Side-chain replacements in a nanobody modelled against a PhnB-like domain-containing protein

The target was a PhnB-like domain-containing protein.

Target sequence: MKVRPYLTFNGQCQEAIDLYSNAFRTKASLIMRFSDLPENPKMVIPDSQKDWILQATIPFGDDYMRLSDCGGDHPLNEVPTERIAINVECSVEEVEYAFAVLSEEGEVGISLQETFFSPCHGVVFDKFGVMWNFVAQ

Starting nanobody, numbered sequentially along the chain: EVQLVESGGGVVQPGGSLRLSCAASGSISSNDLVAWYRQAPGKQRELVALITRYDRTDSADSVKGRFTISRVNAKDTVYLQMNSLRPEDTALYYCYMIKTGDSRGSKYWGQGTLVTVSS

Co-folded model of the target and the binder:
Amino acid sequence: MKVRPYLTFNGQCQEAIDLYSNAFRTKASLIMRFSDLPENPKMVIPDSQKDWILQATIPFGDDYMRLSDCGGDHPLNEVPTERIAINVECSVEEVEYAFAVLSEEGEVGISLQETFFSPCHGVVFDKFGVMWNFVAQ
Amino acid sequence: EVQLVESGGGVVQPGGSLRLSCAASGSISSNDLVAWYRQAPGKQRELVALITRYDRTDSADSVKGRFTISRVNAKDTVYLQMNSLRPEDTALYYCYMIKTGDSRGSKYWGQGTLVTVSS
Repeated sequence: MKVRPYLTFNGQCQEAIDLYSNAFRTKASLIMRFSDLPENPKMVIPDSQKDWILQATIPFGDDYMRLSDCGGDHPLNEVPTERIAINVECSVEEVEYAFAVLSEEGEVGISLQETFFSPCHGVVFDKFGVMWNFVAQ
Repeated sequence: EVQLVESGGGVVQPGGSLRLSCAASGSISSNDLVAWYRQAPGKQRELVALITRYDRTDSADSVKGRFTISRVNAKDTVYLQMNSLRPEDTALYYCYMIKTGDSRGSKYWGQGTLVTVSS
């Protein structure tokens, strides 16, 4: 069994892909848009959503996460939560770079600092309200 | 509270060099994250280079090998040495800081200094 993050957005998924690709110095793959679906008379894609992301994958070495836009007329509930954080375990250098990028339009929860469990730990909420917990190894 | 003041921007020809300075009104700790960002007209602001604990540095791929960030804590100043400048480096350059030891974290921005690379 494997458990991985899956992020959903209200038409901002491409912007999130760009942000996370920059923060983690990686490149999204397997990008499908709603317009890539075969035409289906039983499921009409609104013109405003044709370029929205049906699904994309962002690799992190041997790991990955996926993202999409929530299609249709029902936008996501965007109430912030601190109950879930994406936990990132990587080098100090990778933490420092990603933290700087994500904090630019985000909010710092815990500034980067040494702890008893990590040489570099920090918490940031990005511009979409996604909570990131960094623990350098 | 910290205030950041950038200087050293100007007009330079392609292949030229500039050195930007960011002076802080408070002490810069060796544990603080200090970075340079830039924003070209009509573009999103992007990270250029950062300096953190023990003067550890990193830079964006677009400027790697051309730009060098450094810090002089005795002067509460961070520098960005920009070499081999290109027209695409034309932007407003901002100093950015995250203070260490604040559990809520405080981030600070300078007002920016303009760099124009044109023939």

All structures and binding outcomes were predicted computationally, and none was measured.

Binding by the first mutant, L to Y at position 50 in CDR2, was predicted to trail that of the parent, meaning the best design so far, here the starting nanobody. Neither could be placed reliably on the target, so no contact explained the cost of exchanging an aliphatic side chain for a larger aromatic one. L50 was retained.

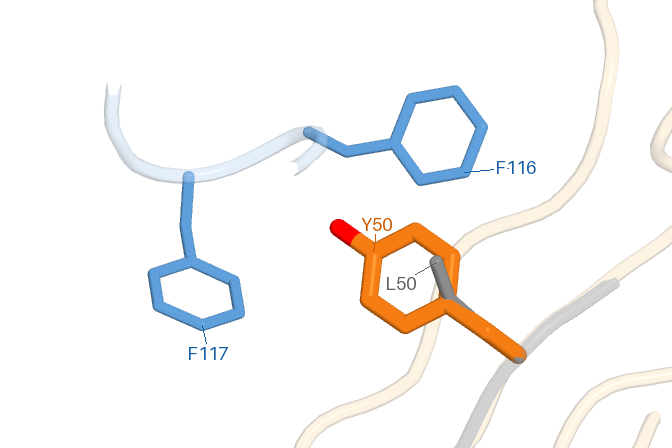
L to Y at position 50, with the parent laid onto the mutant's pose, showing the old side chain in gray, the new one in orange and target F116 and F117 in blue. Dashes in these pictures mark polar contacts in a single prediction; the text goes by what most predictions agree on, which may be fewer bonds.

With R to Y at position 53 in CDR2, the nanobody was expected to bind less avidly. The replacement removed a positive charge, but the binding mode was uncertain before and after, and no lost partner could be identified. R53 stayed.

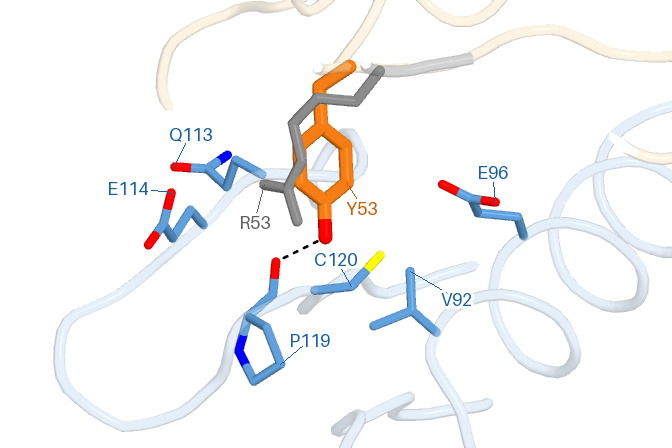
R to Y at position 53, with target V92, E96, Q113, E114, P119 and C120.

In the mutant carrying L to W at position 50, the modelled association was weaker than in the parent, and the replacement was dropped. The complex again lacked a dependable geometry. Together with the tyrosine result, this suggested that large rings suited the position poorly.

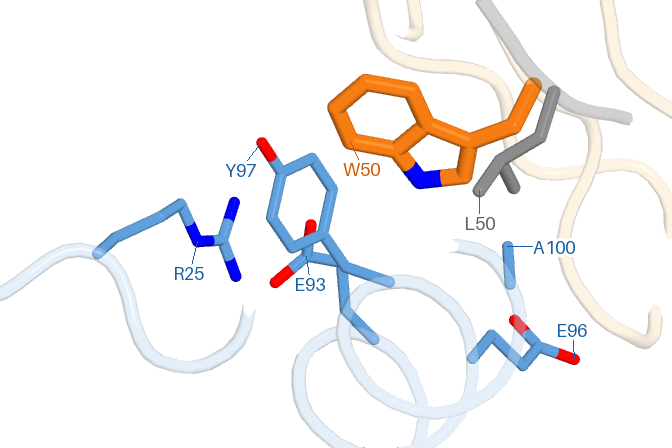
L to W at position 50, with target R25, E93, E96, Y97 and A100.

For L to W at position 33 in CDR1, the predicted effect on binding was unfavorable. Tryptophan needs much more room than leucine, but without a trustworthy placement of either nanobody, crowding could not be established as the cause. L33 was kept.

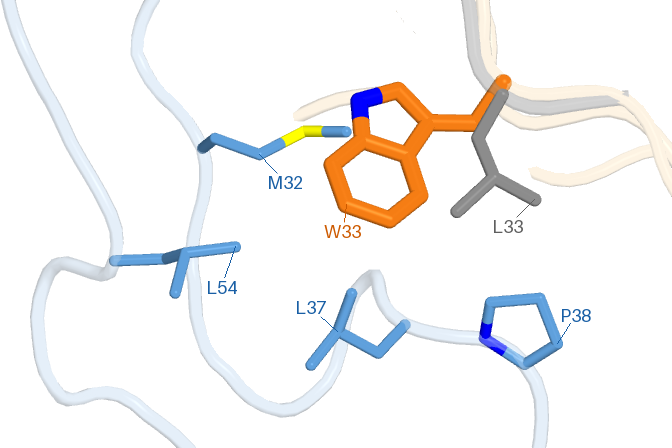
L to W at position 33, with the parent laid onto the mutant's pose and target M32, L37, P38 and L54 drawn.

Introducing Y to W at position 96 in CDR3 was predicted to leave binding about the same. Unlike the parent, this mutant adopted a defined position, with W96 resting against A100 and S103 of a target helix. That packing brought no clear advantage, and the replacement was not carried forward.

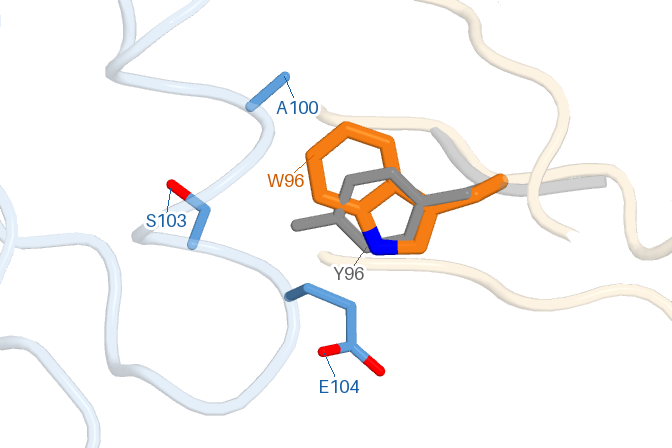
Y to W at position 96, with target A100, S103 and E104.

The mutant with S to V at position 59 in CDR2 was computed to perform on par with the parent. A small polar side chain became a branched hydrophobic one, but neither model was certain enough to assign contacts. The starting nanobody remained the parent.

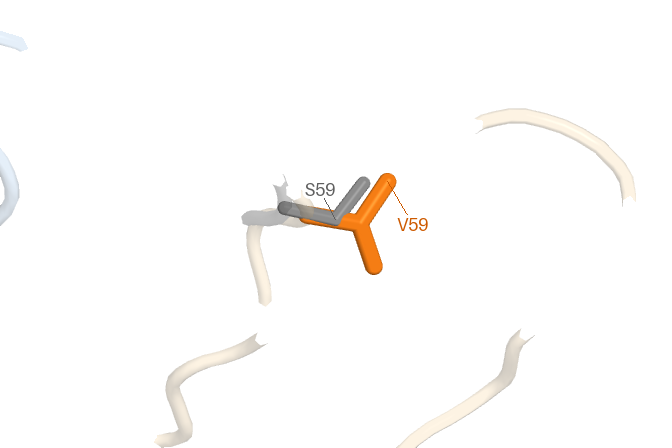
S to V at position 59, with no target residue near enough to be drawn.

Predicted binding by the mutant with T to N at position 100 in CDR3 far surpassed that of the parent. The previously uncertain complex became well defined, with binder N100 hydrogen bonded to S111 in a target loop. The asparagine amide reaches farther than the threonine hydroxyl and may have helped to settle CDR3 in this background, although one hydrogen bond need not explain so large a gain. This mutant became the parent.

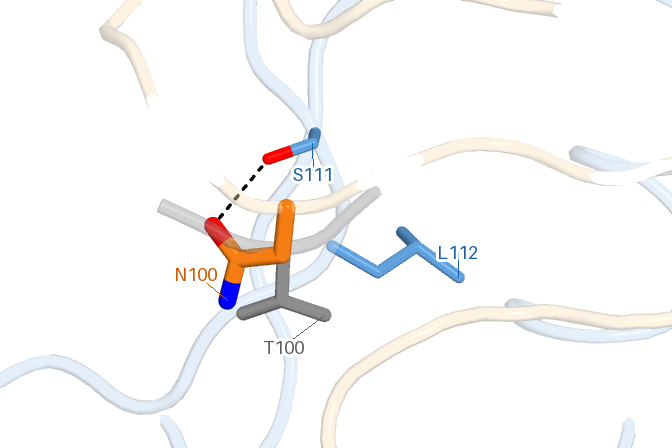
T to N at position 100, with target S111 and L112.

With Y to L at position 96, the nanobody was expected to bind more avidly. Binder Y96 had formed hydrogen bonds to the backbone and side chain of target S103, whereas L96 made no persistent contact with the target. Packing between binder L33 and target A100 also disappeared. The contacts did not explain the gain, but implied that the tyrosine's hydrogen bonds were dispensable. L96 was carried forward with N100.

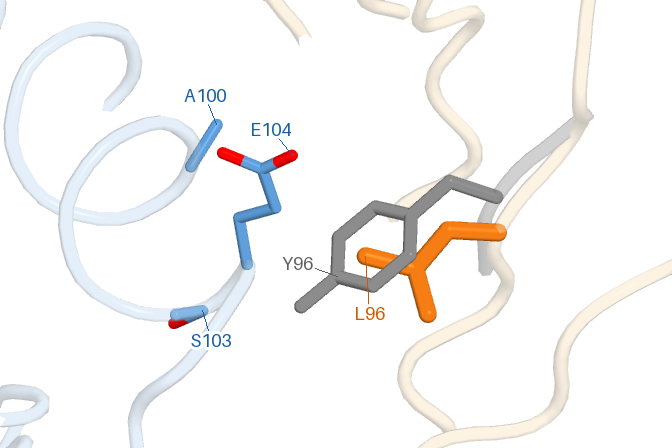
Y to L at position 96, with target A100, S103 and E104.

In the mutant carrying T to A at position 52 in CDR2, the modelled association was stronger than in the parent. T52 had both hydrogen bonded to and lain against target E96, and A52 kept only the packing. Elsewhere, binder L33 regained contact with target A100, and binder R53 lost a hydrogen bond to the backbone of target P119. The smaller side chain may have let the nanobody sit more comfortably against the helix bearing E96 and A100. A52 joined L96 and N100 in the parent.

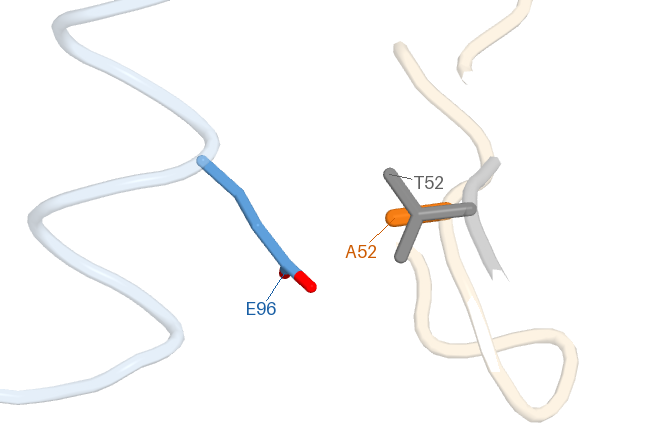
T to A at position 52, with target E96.

For R to H at position 56 in CDR2, the predicted effect on binding was strongly unfavorable. R56 had stretched along target V92, E93 and E96 and formed a salt bridge with E96. H56 reached only E96, through packing and a hydrogen bond, while binder L33 and K107 lost their respective contacts with target A100 and V108. Histidine is shorter and mostly uncharged at neutral pH, which probably made it a poor match for this acidic stretch of helix. R56 was retained.

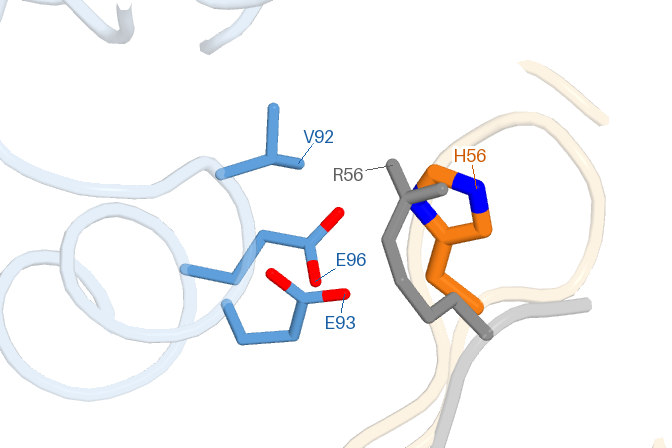
R to H at position 56, with target V92, E93 and E96.

Introducing K to R at position 99 in CDR3 was predicted to leave binding essentially intact. Both side chains only grazed target S111, consistent with a peripheral site that accepted either basic residue. Binder R56 lost its packing against target E96 without evident cost. The parent was unchanged.

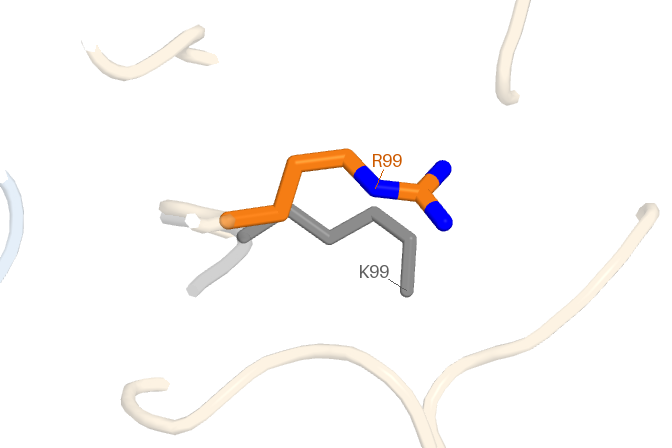
K to R at position 99, with no target residue close enough to be shown.

The mutant with R to L at position 53 was computed to perform worse than the parent. R53 had lain against target E114 and formed a salt bridge with it. L53 instead contacted target L112, Q113 and C120, while binder L33 shifted from target A100 to L112 and binder K107 lost its packing with target V108. The new packing apparently did not compensate for the charge pair, a reading compatible with the earlier tyrosine result. R53 was kept.

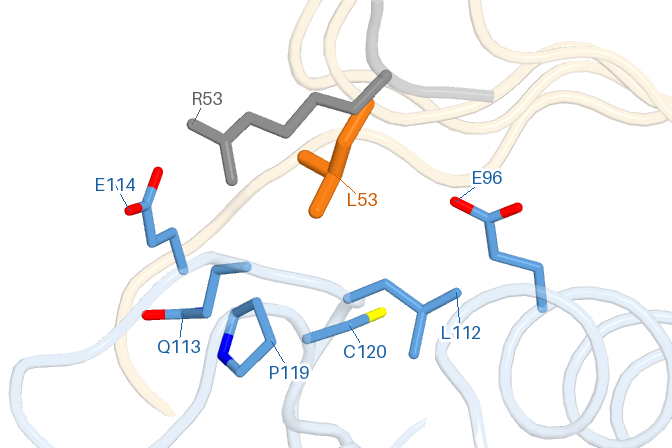
R to L at position 53, with target E96, L112, Q113, E114, P119 and C120.

Predicted binding by the mutant with D to N at position 58 in CDR2 resembled that of the parent. D58 had formed a salt bridge with target R25 and rested against target Y97. The neutral N58 stayed against Y97 and engaged target E93 through packing and a hydrogen bond, which may have offset the lost bridge. Packing of binder L33 with target A100, and of binder R56 with target E96, was also lost. The replacement was not adopted.

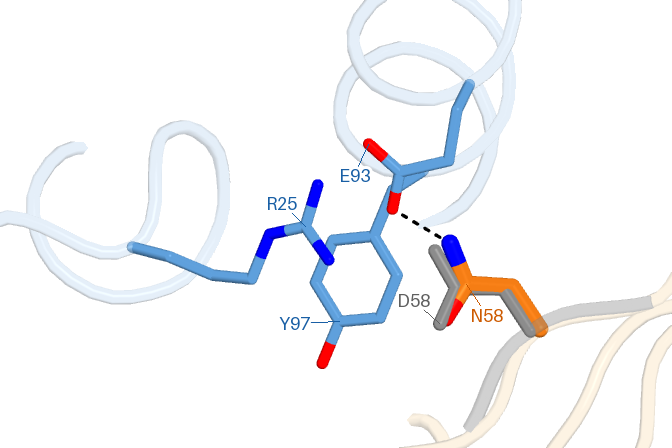
D to N at position 58, with target R25, E93 and Y97.

With Y to M at position 54 in CDR2, the nanobody was expected to bind much as before. Y54 had made only glancing contact with target E114, and M54 had no consistent partner, suggesting that the ring contributed little. Binder K107 again lost its packing with target V108, so that loss alone was unlikely to explain the earlier declines. Y54 stayed.

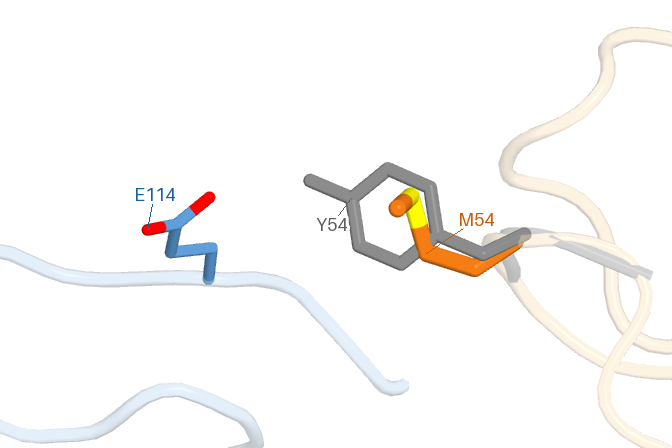
Y to M at position 54, with target E114.

In the mutant carrying N to D at position 100, the modelled association was about as strong as in the parent. In this parent, binder N100 was hydrogen bonded to the backbone of target L112, whereas D100 only brushed target S111 and Q113. Neither the lost bond nor the added negative charge appeared to matter much. N100 was retained.

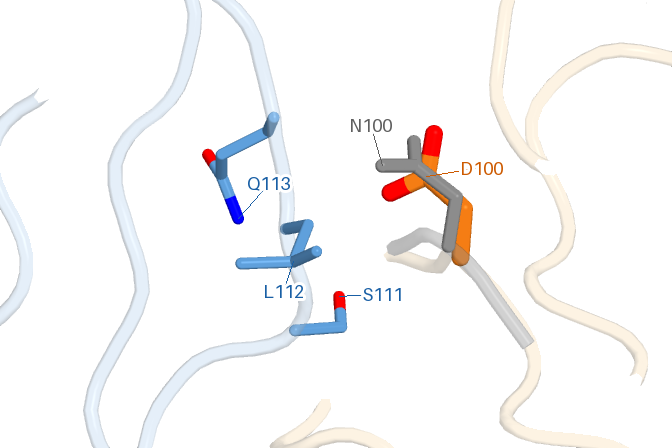
N to D at position 100, with target S111, L112 and Q113.

For L to F at position 50, the predicted effect on binding was unfavorable. L50 had nestled against target E96 and Y97. F50 kept those contacts and also reached target A100, but binder L33 lost its packing with A100, as did binder K107 with target V108. Since tyrosine and tryptophan had also fared worse, aromatic bulk here probably disturbed the fit against the helix. L50 was kept.

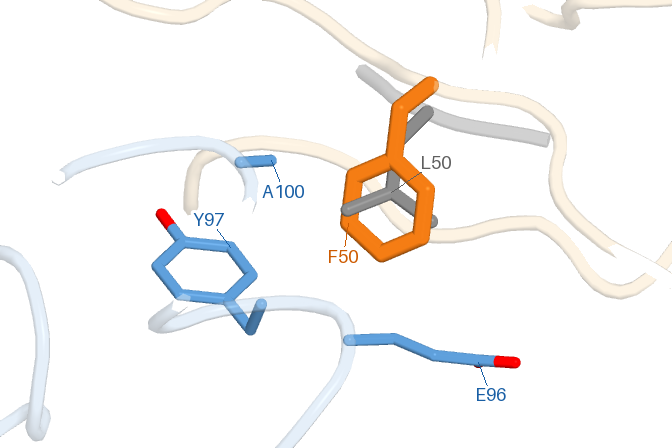
L to F at position 50, with target E96, Y97 and A100.

Introducing R to S at position 56 was predicted to lower binding sharply. Whereas R56 had contacted target V92 and E93 and paired with E96, the mutant could no longer be positioned reliably at all. Serine offers neither the reach nor the charge of arginine, and the result reinforced the inference from histidine that R56 anchored the interface. The replacement was discarded.

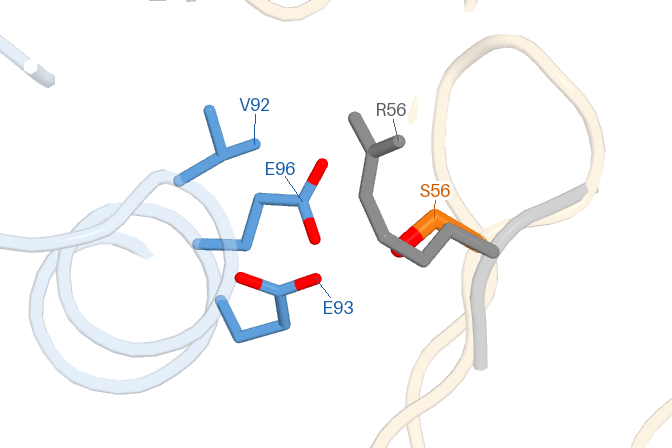
R to S at position 56, with the mutant laid onto the parent's pose and target V92, E93 and E96 drawn.

The mutant with N to T at position 100, which restored the starting residue, was computed to perform on par with the parent. The hydrogen bond to the backbone of target L112 gave way to marginal contacts with target S111 and L112, and binder L33 lost its packing with target A100. Asparagine had brought a large gain in the starting nanobody, so A52 and L96 may since have made the interface less dependent on it. The parent kept N100.

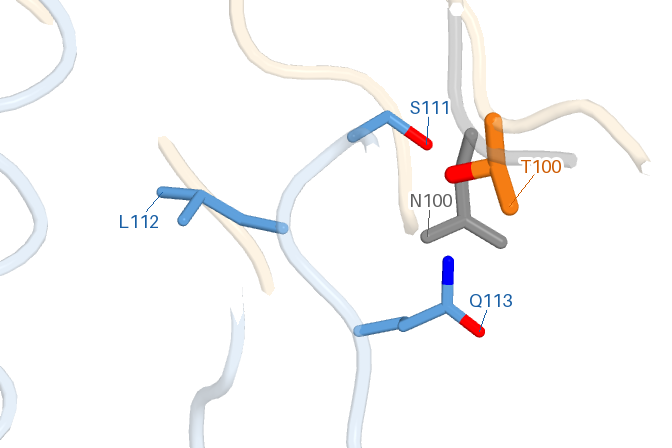
N to T at position 100, with target S111, L112 and Q113.

The best design overall combined T to A at position 52, Y to L at position 96 and T to N at position 100. It was predicted to bind far better than the starting nanobody, and its interface was modelled with confidence.

Final sequence: EVQLVESGGGVVQPGGSLRLSCAASGSISSNDLVAWYRQAPGKQRELVALIARYDRTDSADSVKGRFTISRVNAKDTVYLQMNSLRPEDTALYYCLMIKNGDSRGSKYWGQGTLVTVSS

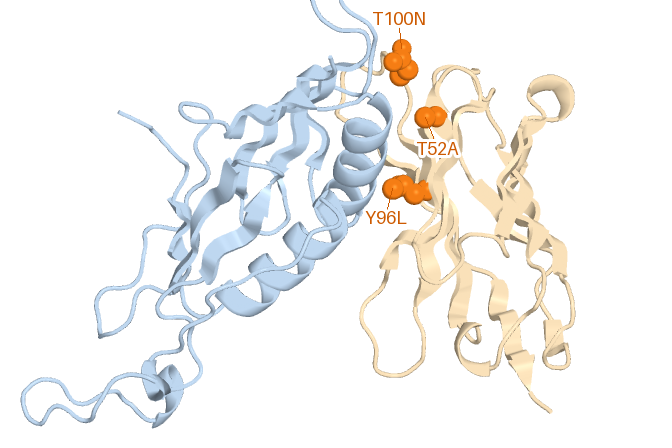
The final complex, with the target in pale blue, the nanobody in pale orange and the side chains that differ from the start as orange spheres.

Several positions that were never varied shared in the modelled interface. In the framework, L47 lay against target Y97, A100 and V101, and Y37 hydrogen bonded to the backbone of target A100. Binder Y37, R45 and W109 gathered around target E104, with R45 forming a salt bridge, while binder K64 sat near the like-charged target R25, a possible liability. In CDR3, I98 contacted target F99 and V108, and the G101 backbone hydrogen bonded to target S111. Binder K107 lay against target V108 and hydrogen bonded to the backbone of target S103, E104 and G106.

Taken together, the predictions favored long, positively charged side chains in CDR2 facing the target's glutamates, above all R56 against E96, and also R53 against E114. Along the target helix they favored modest nonpolar residues, with binder L50 against E96 and Y97, A52 against E96, and L33 against F99 and A100. Leucine was preferred to tyrosine at binder position 96. Asparagine at binder position 100 helped greatly at first, although aspartate or threonine served about as well once A52 and L96 were present, and binder positions 54, 58, 59 and 99 tolerated the replacements tried. The predictions argued against giving up the arginine at position 53 or 56, and against placing an aromatic ring at position 50 or tryptophan at position 33.